Mutating a minibinder against an Immunity protein 63 domain

The binder covers a surface of exposed strands and neighbouring helices and loops on an Immunity protein 63 domain-containing protein from Actinomycetes. It has 89 residues and meets the target mainly through its first helix and an extended strand. All structures and binding outcomes here come from computation, not experiment.

Target sequence: MAATEKTVLQVAWQMCDVARSLDLFDASVTPELLVDEGAVTTTGLWLRVGEERSDPRHPVLTDLGFSPNVSVMFELARSSEHSDQQDEMIRLASRLLERVAGDAVLHFQFEVIWLLRRSGEMSLNERDDLWTPHRLAAVSRPYRRTTHVFSDE

Starting binder: MKKLSRGERRDRRRERRRERREFPRFRWIGEFIHRGGVPQVIESEDDYKAAYLKLSPENQEKFLDFLRNFGNYKFFSIDLLVSSKSALR

Here is the predicted structure of the unmutated complex.
């Protein structure tokens, strides 16, 4: 219980540091705000850091074999059809994962897995429309191009 | 493991498909309600109906708009298992 709350706040601290280093948050965005309400980057990307409660139905548990305890959530601006916010999200995610160890998955709405880290090994989806050269350059750690999927059945 | 009948296999598949649709929906409904100041766990329609009543009138209107337009929202998540090692106290 106490460890989960501290853990969420620790991840929020790291996310704030990352976002500030990329000039995406100003000084008014605190880790506490990220946990409580979420915040919007200078470009309009919404983020929140929250506890991921244990749930036996969770697709990450059932399909990928680990039970997440923290989630970093992103909402893209509704009017945006461009890849700029996805580029920004990838920079944020890559930098955060350098600072926070453990199993992790970046996914779109439990439909498409973009990135999976298991036992320290990172896999990036094989689709080149997801992982453009620009986005690949943002990933500083070794990776394989391997597509993981959520189960349909 | 017990062998399932043909009808039981169909029922399990149907249930899994329902769960796959509902889990993301309730997860993001929960996030929208949390953003409105109500940190309630949402696992069912009854849960979010109850939480809706706790929202301000402005946030109630935003929530109804969200529900009507749910398919237009684009959400990503990084789901993390943060090691108990980082939780040393």
């Amino acid at each position: 219980m106490a460890a989960t709350e501290k853990t969420v706040l620790q991840v929020a601290w790291q996310m704030c540091d990352v976002a500030r280093s990329l000039d995406l948050f100003d000084a008014s965005v605190t880790p506490e705000l990220l946990v409580d309400e979420g915040a919007v980057t200078t470009t309009g990307l919404w983020l929140r850091v929250g506890e991921e409660r244990s749930d036996p139905r969770h697709p990450v548990l059932t399909d990928l074999g680990f039970s997440p305890n923290v989630s970093v959530m992103f909402e893209l601006a509704r009017s945006s059809e461009h890849s700029d916010q996805q580029d920004e999200m990838i920079r944020l995610a890559s930098r955060l994962l350098e600072r926070v160890a453990g199993d992790a998955v970046l996914h779109f709405q439990f439909e498409v897995i973009w990135l999976l880290r298991r036992s320290g090994e990172m896999s990036l989806n094989e689709r080149d429309d997801l992982w453009t050269p620009h986005r690949l350059a943002a990933v500083s750690r070794p990776y394989r191009r391997t597509t993981h999927v959520f189960s349909d059945e | 493991m017990k062998k399932l009948s043909r009808g039981e296999r169909r029922d399990r598949r149907r249930e899994r498909r329902r769960e796959r649709r509902e889990f993301p929906r309730f997860r993001w409904i929960g996030e929208f309600i949390h953003r409105g100041g109500v940190p309630q766990v949402i696992e069912s329609e009854d849960d979010y109906k109850a939480a809706y009543l706790k929202l301000s009138p402005e946030n109630q209107e935003k929530f109804l708009d969200f529900l009507r337009n749910f398919g237009n929202y684009k959400f990503f998540s990084i789901d993390l298992l943060v090691s108990s090692k980082s939780a040393l106290r």

Mutations are always in the binder. Each mutant is built on, and compared with, the best design so far, called the incumbent.

1. Scoring L80F/V82L suggests better binding. Strand position 80 keeps its backbone hydrogen bonds to target N69 and V70, while its side chain trades V70 for L96, L97, V100 and A104. Loop residue L82 retains valine's packing against target T7, V70 and V100. The ring plausibly fills a hydrophobic pocket better, though neither mutation is tested alone. Both carry forward.

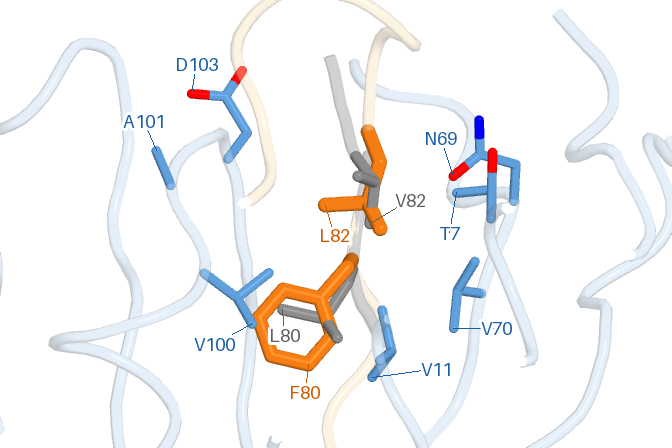
L80F/V82L near target T7, N69, V70 and V100, with old side chains gray, new ones orange and target residues blue. Throughout, dashed lines are the polar contacts of just the one model drawn; the discussion ignores those that don't recur across predictions.

2. R20K/A87N produces predicted binding equivalent to the incumbent's. In the first helix, K20 preserves the salt bridge to target D63 but drops arginine's contacts with S151 and E153. Loop position 87 loses its backbone bond to target A101. These contacts appear dispensable, and the incumbent stays.

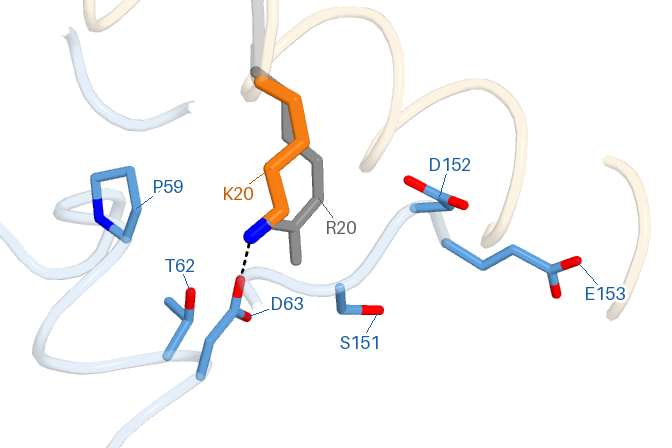
R20K near target D63, S151 and E153.

3. Carrying R35I/F75S, the binder is expected to attach far less firmly. Helix residue R35 packs against target W46 and pairs with E75, whereas isoleucine only grazes D36. On the strand, S75 keeps the backbone pairing with target Q109 and hydrogen-bonds to E75, but lacks the ring that lay against both. Lost charge, lost bulk or both could be responsible. The pair is dropped.

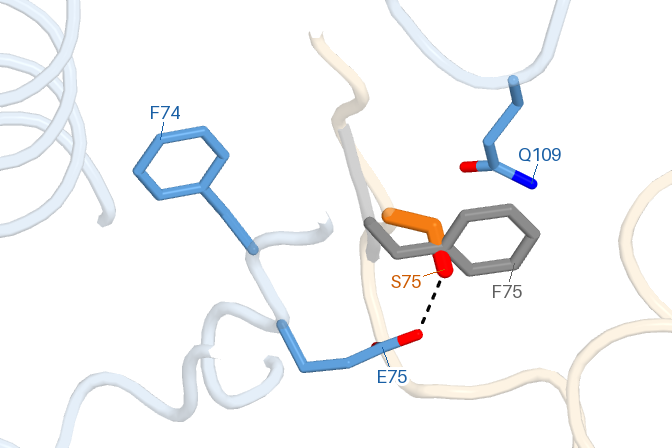
F75S beside target F74, E75 and Q109.

4. Scoring D79I/L88F suggests unchanged binding. Strand residue D79 hydrogen-bonds to target S71 and H107 but sits near the like-charged E52. Isoleucine exchanges those bonds and that repulsion for wider packing, including V60 and F110, perhaps an even trade. In the loop, F88 adds target V11 and Q14 to leucine's contacts. Neither is kept.

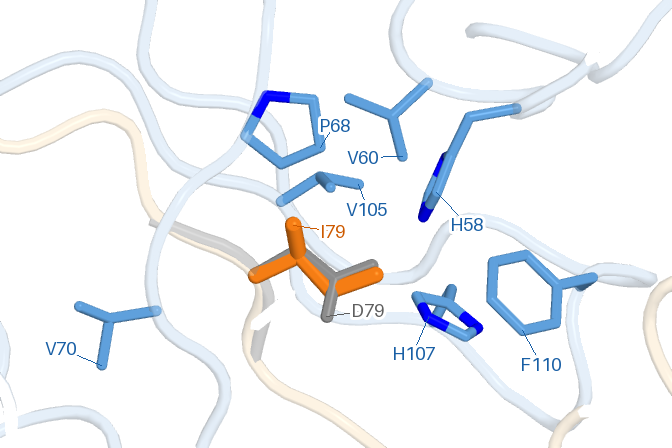
D79I among target V60, P68, H107 and F110.

5. E31F/Y73D produces much looser predicted binding, and the complex cannot be modelled reliably. In the incumbent, helix residue E31 forms a salt bridge with target R48, while strand residue Y73 lies against target E75 and R78. Phenylalanine cannot make that bridge, and aspartate might repel E75, but these are inferences from the old pose. The mutant is discarded.

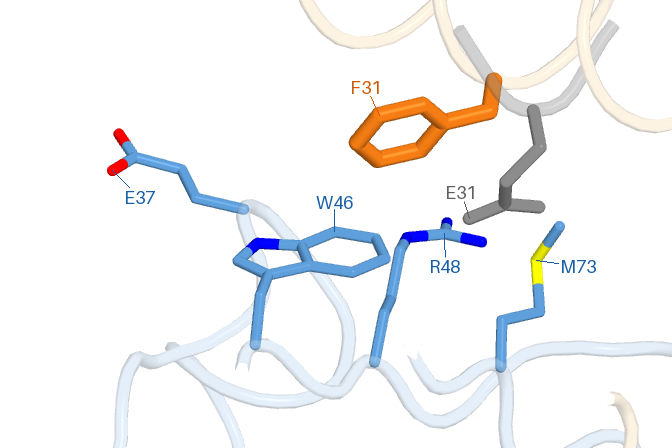
E31F with target W46, R48 and M73.

6. Carrying L88I, the binder should attach about as firmly, by prediction. The loop side chain keeps target Q10 and swaps V100 for Q14. Together with the earlier phenylalanine, this suggests tolerance for different hydrophobic shapes here. L88 stays.

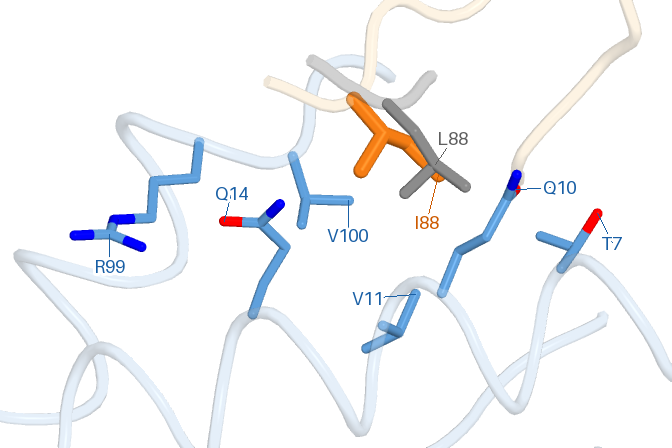
L88I near target Q10, Q14 and V100.

7. Scoring R20H/H34Y suggests far poorer binding. H20 touches target P59 but forms no salt bridge with D63, which lysine preserved. Further along the helix, Y34 has no lasting contact, where histidine hydrogen-bonded to target R48 and the D36 backbone. Either polar anchor may matter, and both original residues stay.

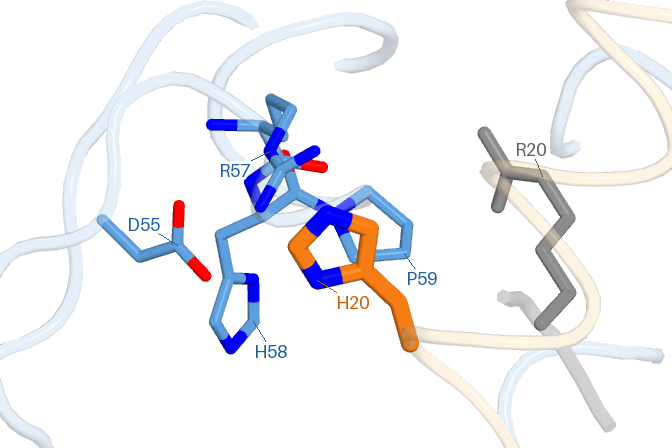
R20H near target D55, R57, H58 and P59, with the old binder overlaid on the new pose.

8. S83M leaves predicted binding equivalent. The loop serine only brushes target M1, and methionine finds no regular partner, so this position seems to contribute little. The incumbent stands.

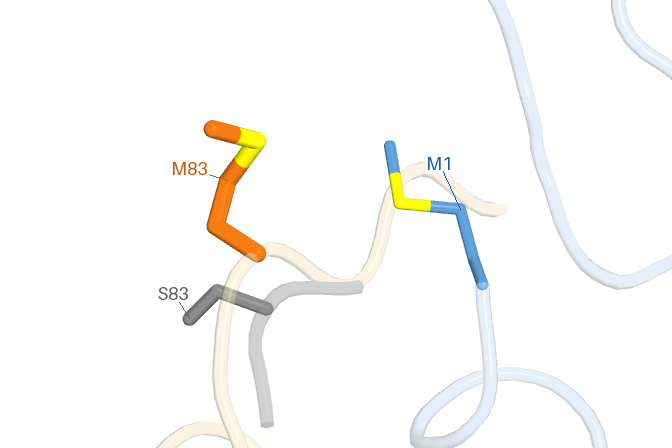
S83M near target M1.

9. Carrying R17H/W28Y, the binder is predicted to hold with similar firmness. Helix position 17 only skims the target's tail, around D152, with either residue. At helix position 28, tyrosine leaves target M73 for Q109 and F110, so a different aromatic ring can apparently find substitute packing. Neither mutation is adopted.

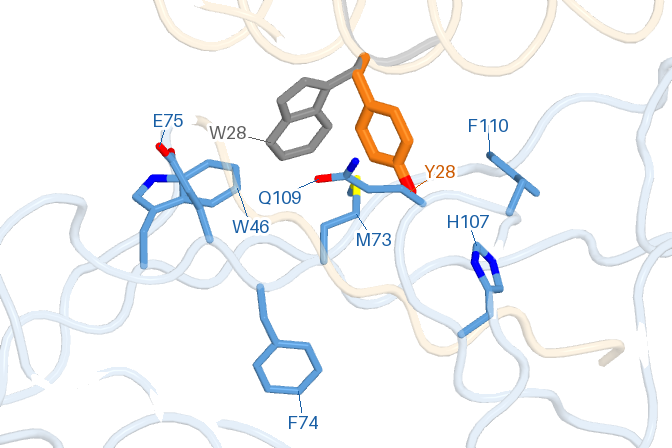
W28Y among target M73, Q109 and F110.

10. Scoring W28V/L82Q suggests poorer binding. V28 loses target M73 and, unlike tyrosine, finds no replacement, probably for lack of reach. Polar Q82 retains target T7 and V100 but loses V70, and nearby binder residues A87 and L88 also lose their contacts. Both changes thin the hydrophobic packing, and the pair is set aside.

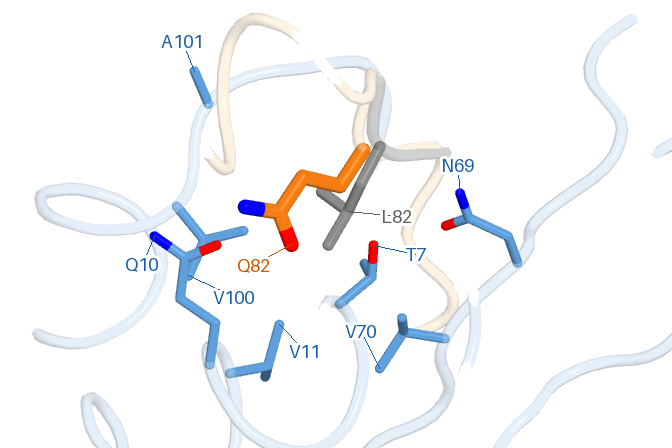
L82Q near target T7, V70 and V100.

11. F23L/E31G produces much looser binding in the model. Helix residue F23 rests against target D55, R57, H58, P59 and F110, while leucine holds none of them steadily. Glycine removes the salt bridge to target R48 and may also destabilize the helix. Their separate costs are unknown, and neither is kept.

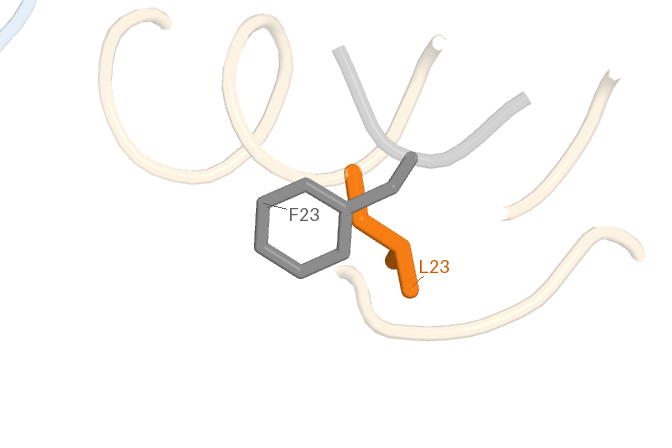
F23L with the old binder overlaid on the new pose and no target residue near enough to draw.

12. Carrying R27E/L82K, the binder is expected to attach much less firmly. The helix mutation turns a salt bridge with target E52 into a pairing of like charges. K82 leaves the target's T7/V70/V100 patch for S67 and N69, consistent with that patch preferring a nonpolar partner. The incumbent is retained.

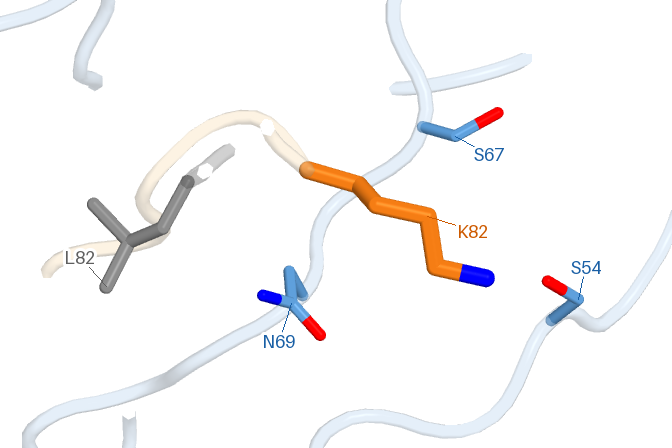
L82K near target S54, S67 and N69, with the old binder overlaid on the new pose.

13. Scoring P24F suggests better binding. In the first helix, proline touches only target F110, whereas phenylalanine covers Q109 as well. Binder R20 also shifts, leaving target E153 for P59, F150 and the F110 backbone. The benefit may come from the larger ring, from restoring a helical backbone hydrogen bond that proline cannot donate, or both. P24F joins the incumbent.

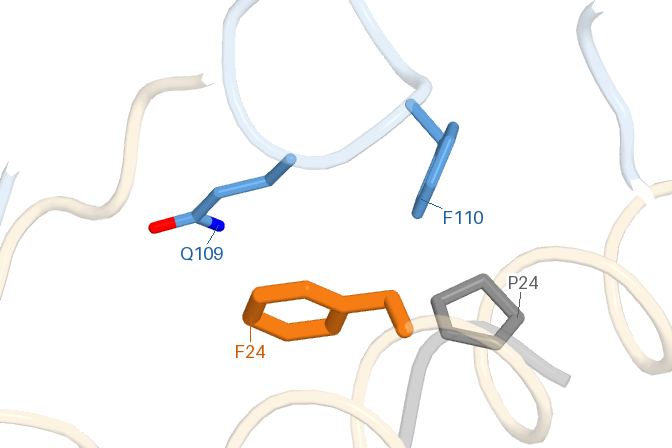
P24F beside target Q109 and F110.

14. S77Y/L81K produces far looser predicted binding. Strand residue Y77 keeps target H107 and adds M73 and Q109, while loop residue K81 retains leucine's contacts with target F66 and D103. These local contacts do not explain the drop. Binder W28 does lose target W46 and M73, so tyrosine may be crowding the helix, though a charge beside F66 could also cost. Both are discarded.

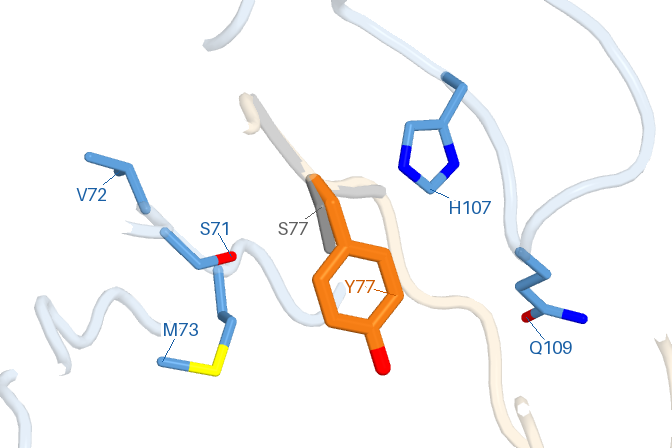
S77Y among target M73, H107 and Q109.

15. Carrying R16K, the binder is predicted to attach about as firmly. Lysine in this helix position keeps the salt bridge to target D63 and the contact with D152, and adds a hydrogen bond to the E153 backbone. Either positive side chain seems adequate. R16 stays.

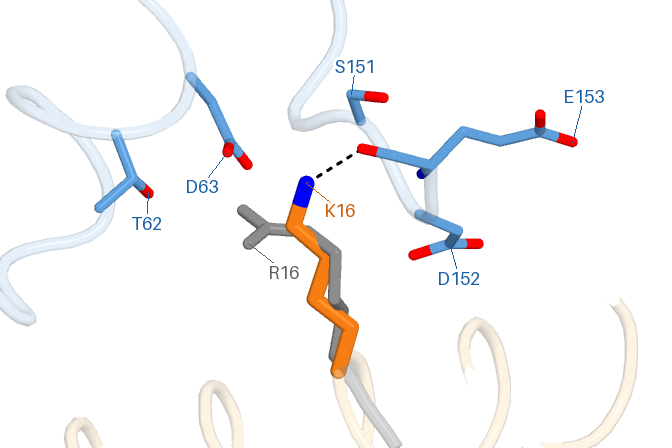
R16K near target D63, D152 and E153.

16. Scoring R13H suggests unchanged binding. The helix arginine has no persistent partner, and histidine picks up target D152, a peripheral contact that apparently adds little. It is not carried forward.

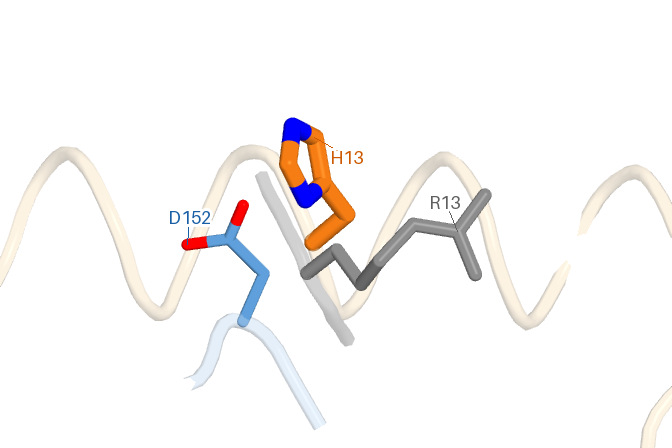
R13H near target D152.

The best design overall is mutant 13, carrying P24F/L80F/V82L. It has a confidently modelled interface and is predicted to bind better than the starting binder.

Final binder: MKKLSRGERRDRRRERRRERREFFRFRWIGEFIHRGGVPQVIESEDDYKAAYLKLSPENQEKFLDFLRNFGNYKFFSIDFLLSSKSALR

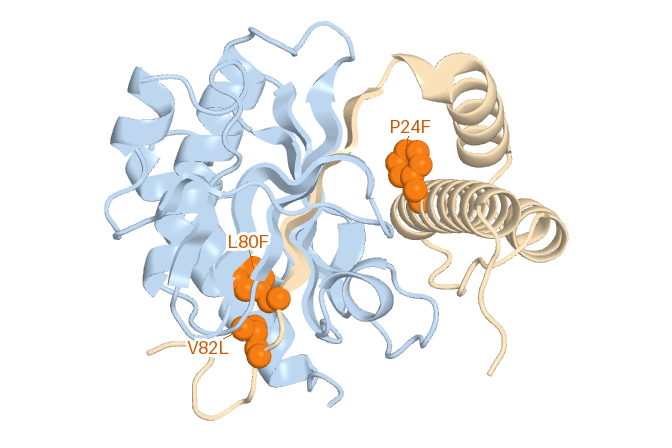
The final complex, with the target pale blue, the binder pale orange and side chains that differ from the start as orange spheres.

The predictions favor a binder strand that pairs its backbone with target strands on both sides and presents hydrophobic side chains. Binder F76 and I78, never varied, pack against target F74 and L106, F75 lies on target E75 and Q109, and F80 reaches L96, L97 and V100. Position 82 appears to want a nonpolar residue such as leucine.

On the binder helix, they favor aromatic rings at 23, 24 and 28, with the first two against target F110. Complementary polar groups surround these rings: arginine or lysine at 16 and 20 for target D63, R27 for target E52, E31 and H34 for target R48, and R35 for target E75. Binder positions 13, 17, 79, 83, 87 and 88 tolerate the substitutions tried.

The predictions argue against breaking those charge pairs, shrinking the aromatic side chains, putting polar residues at 82, or combining a bulky 77 with a charged 81. Each of these warnings rests on double mutants, so the cost at any single position remains an inference.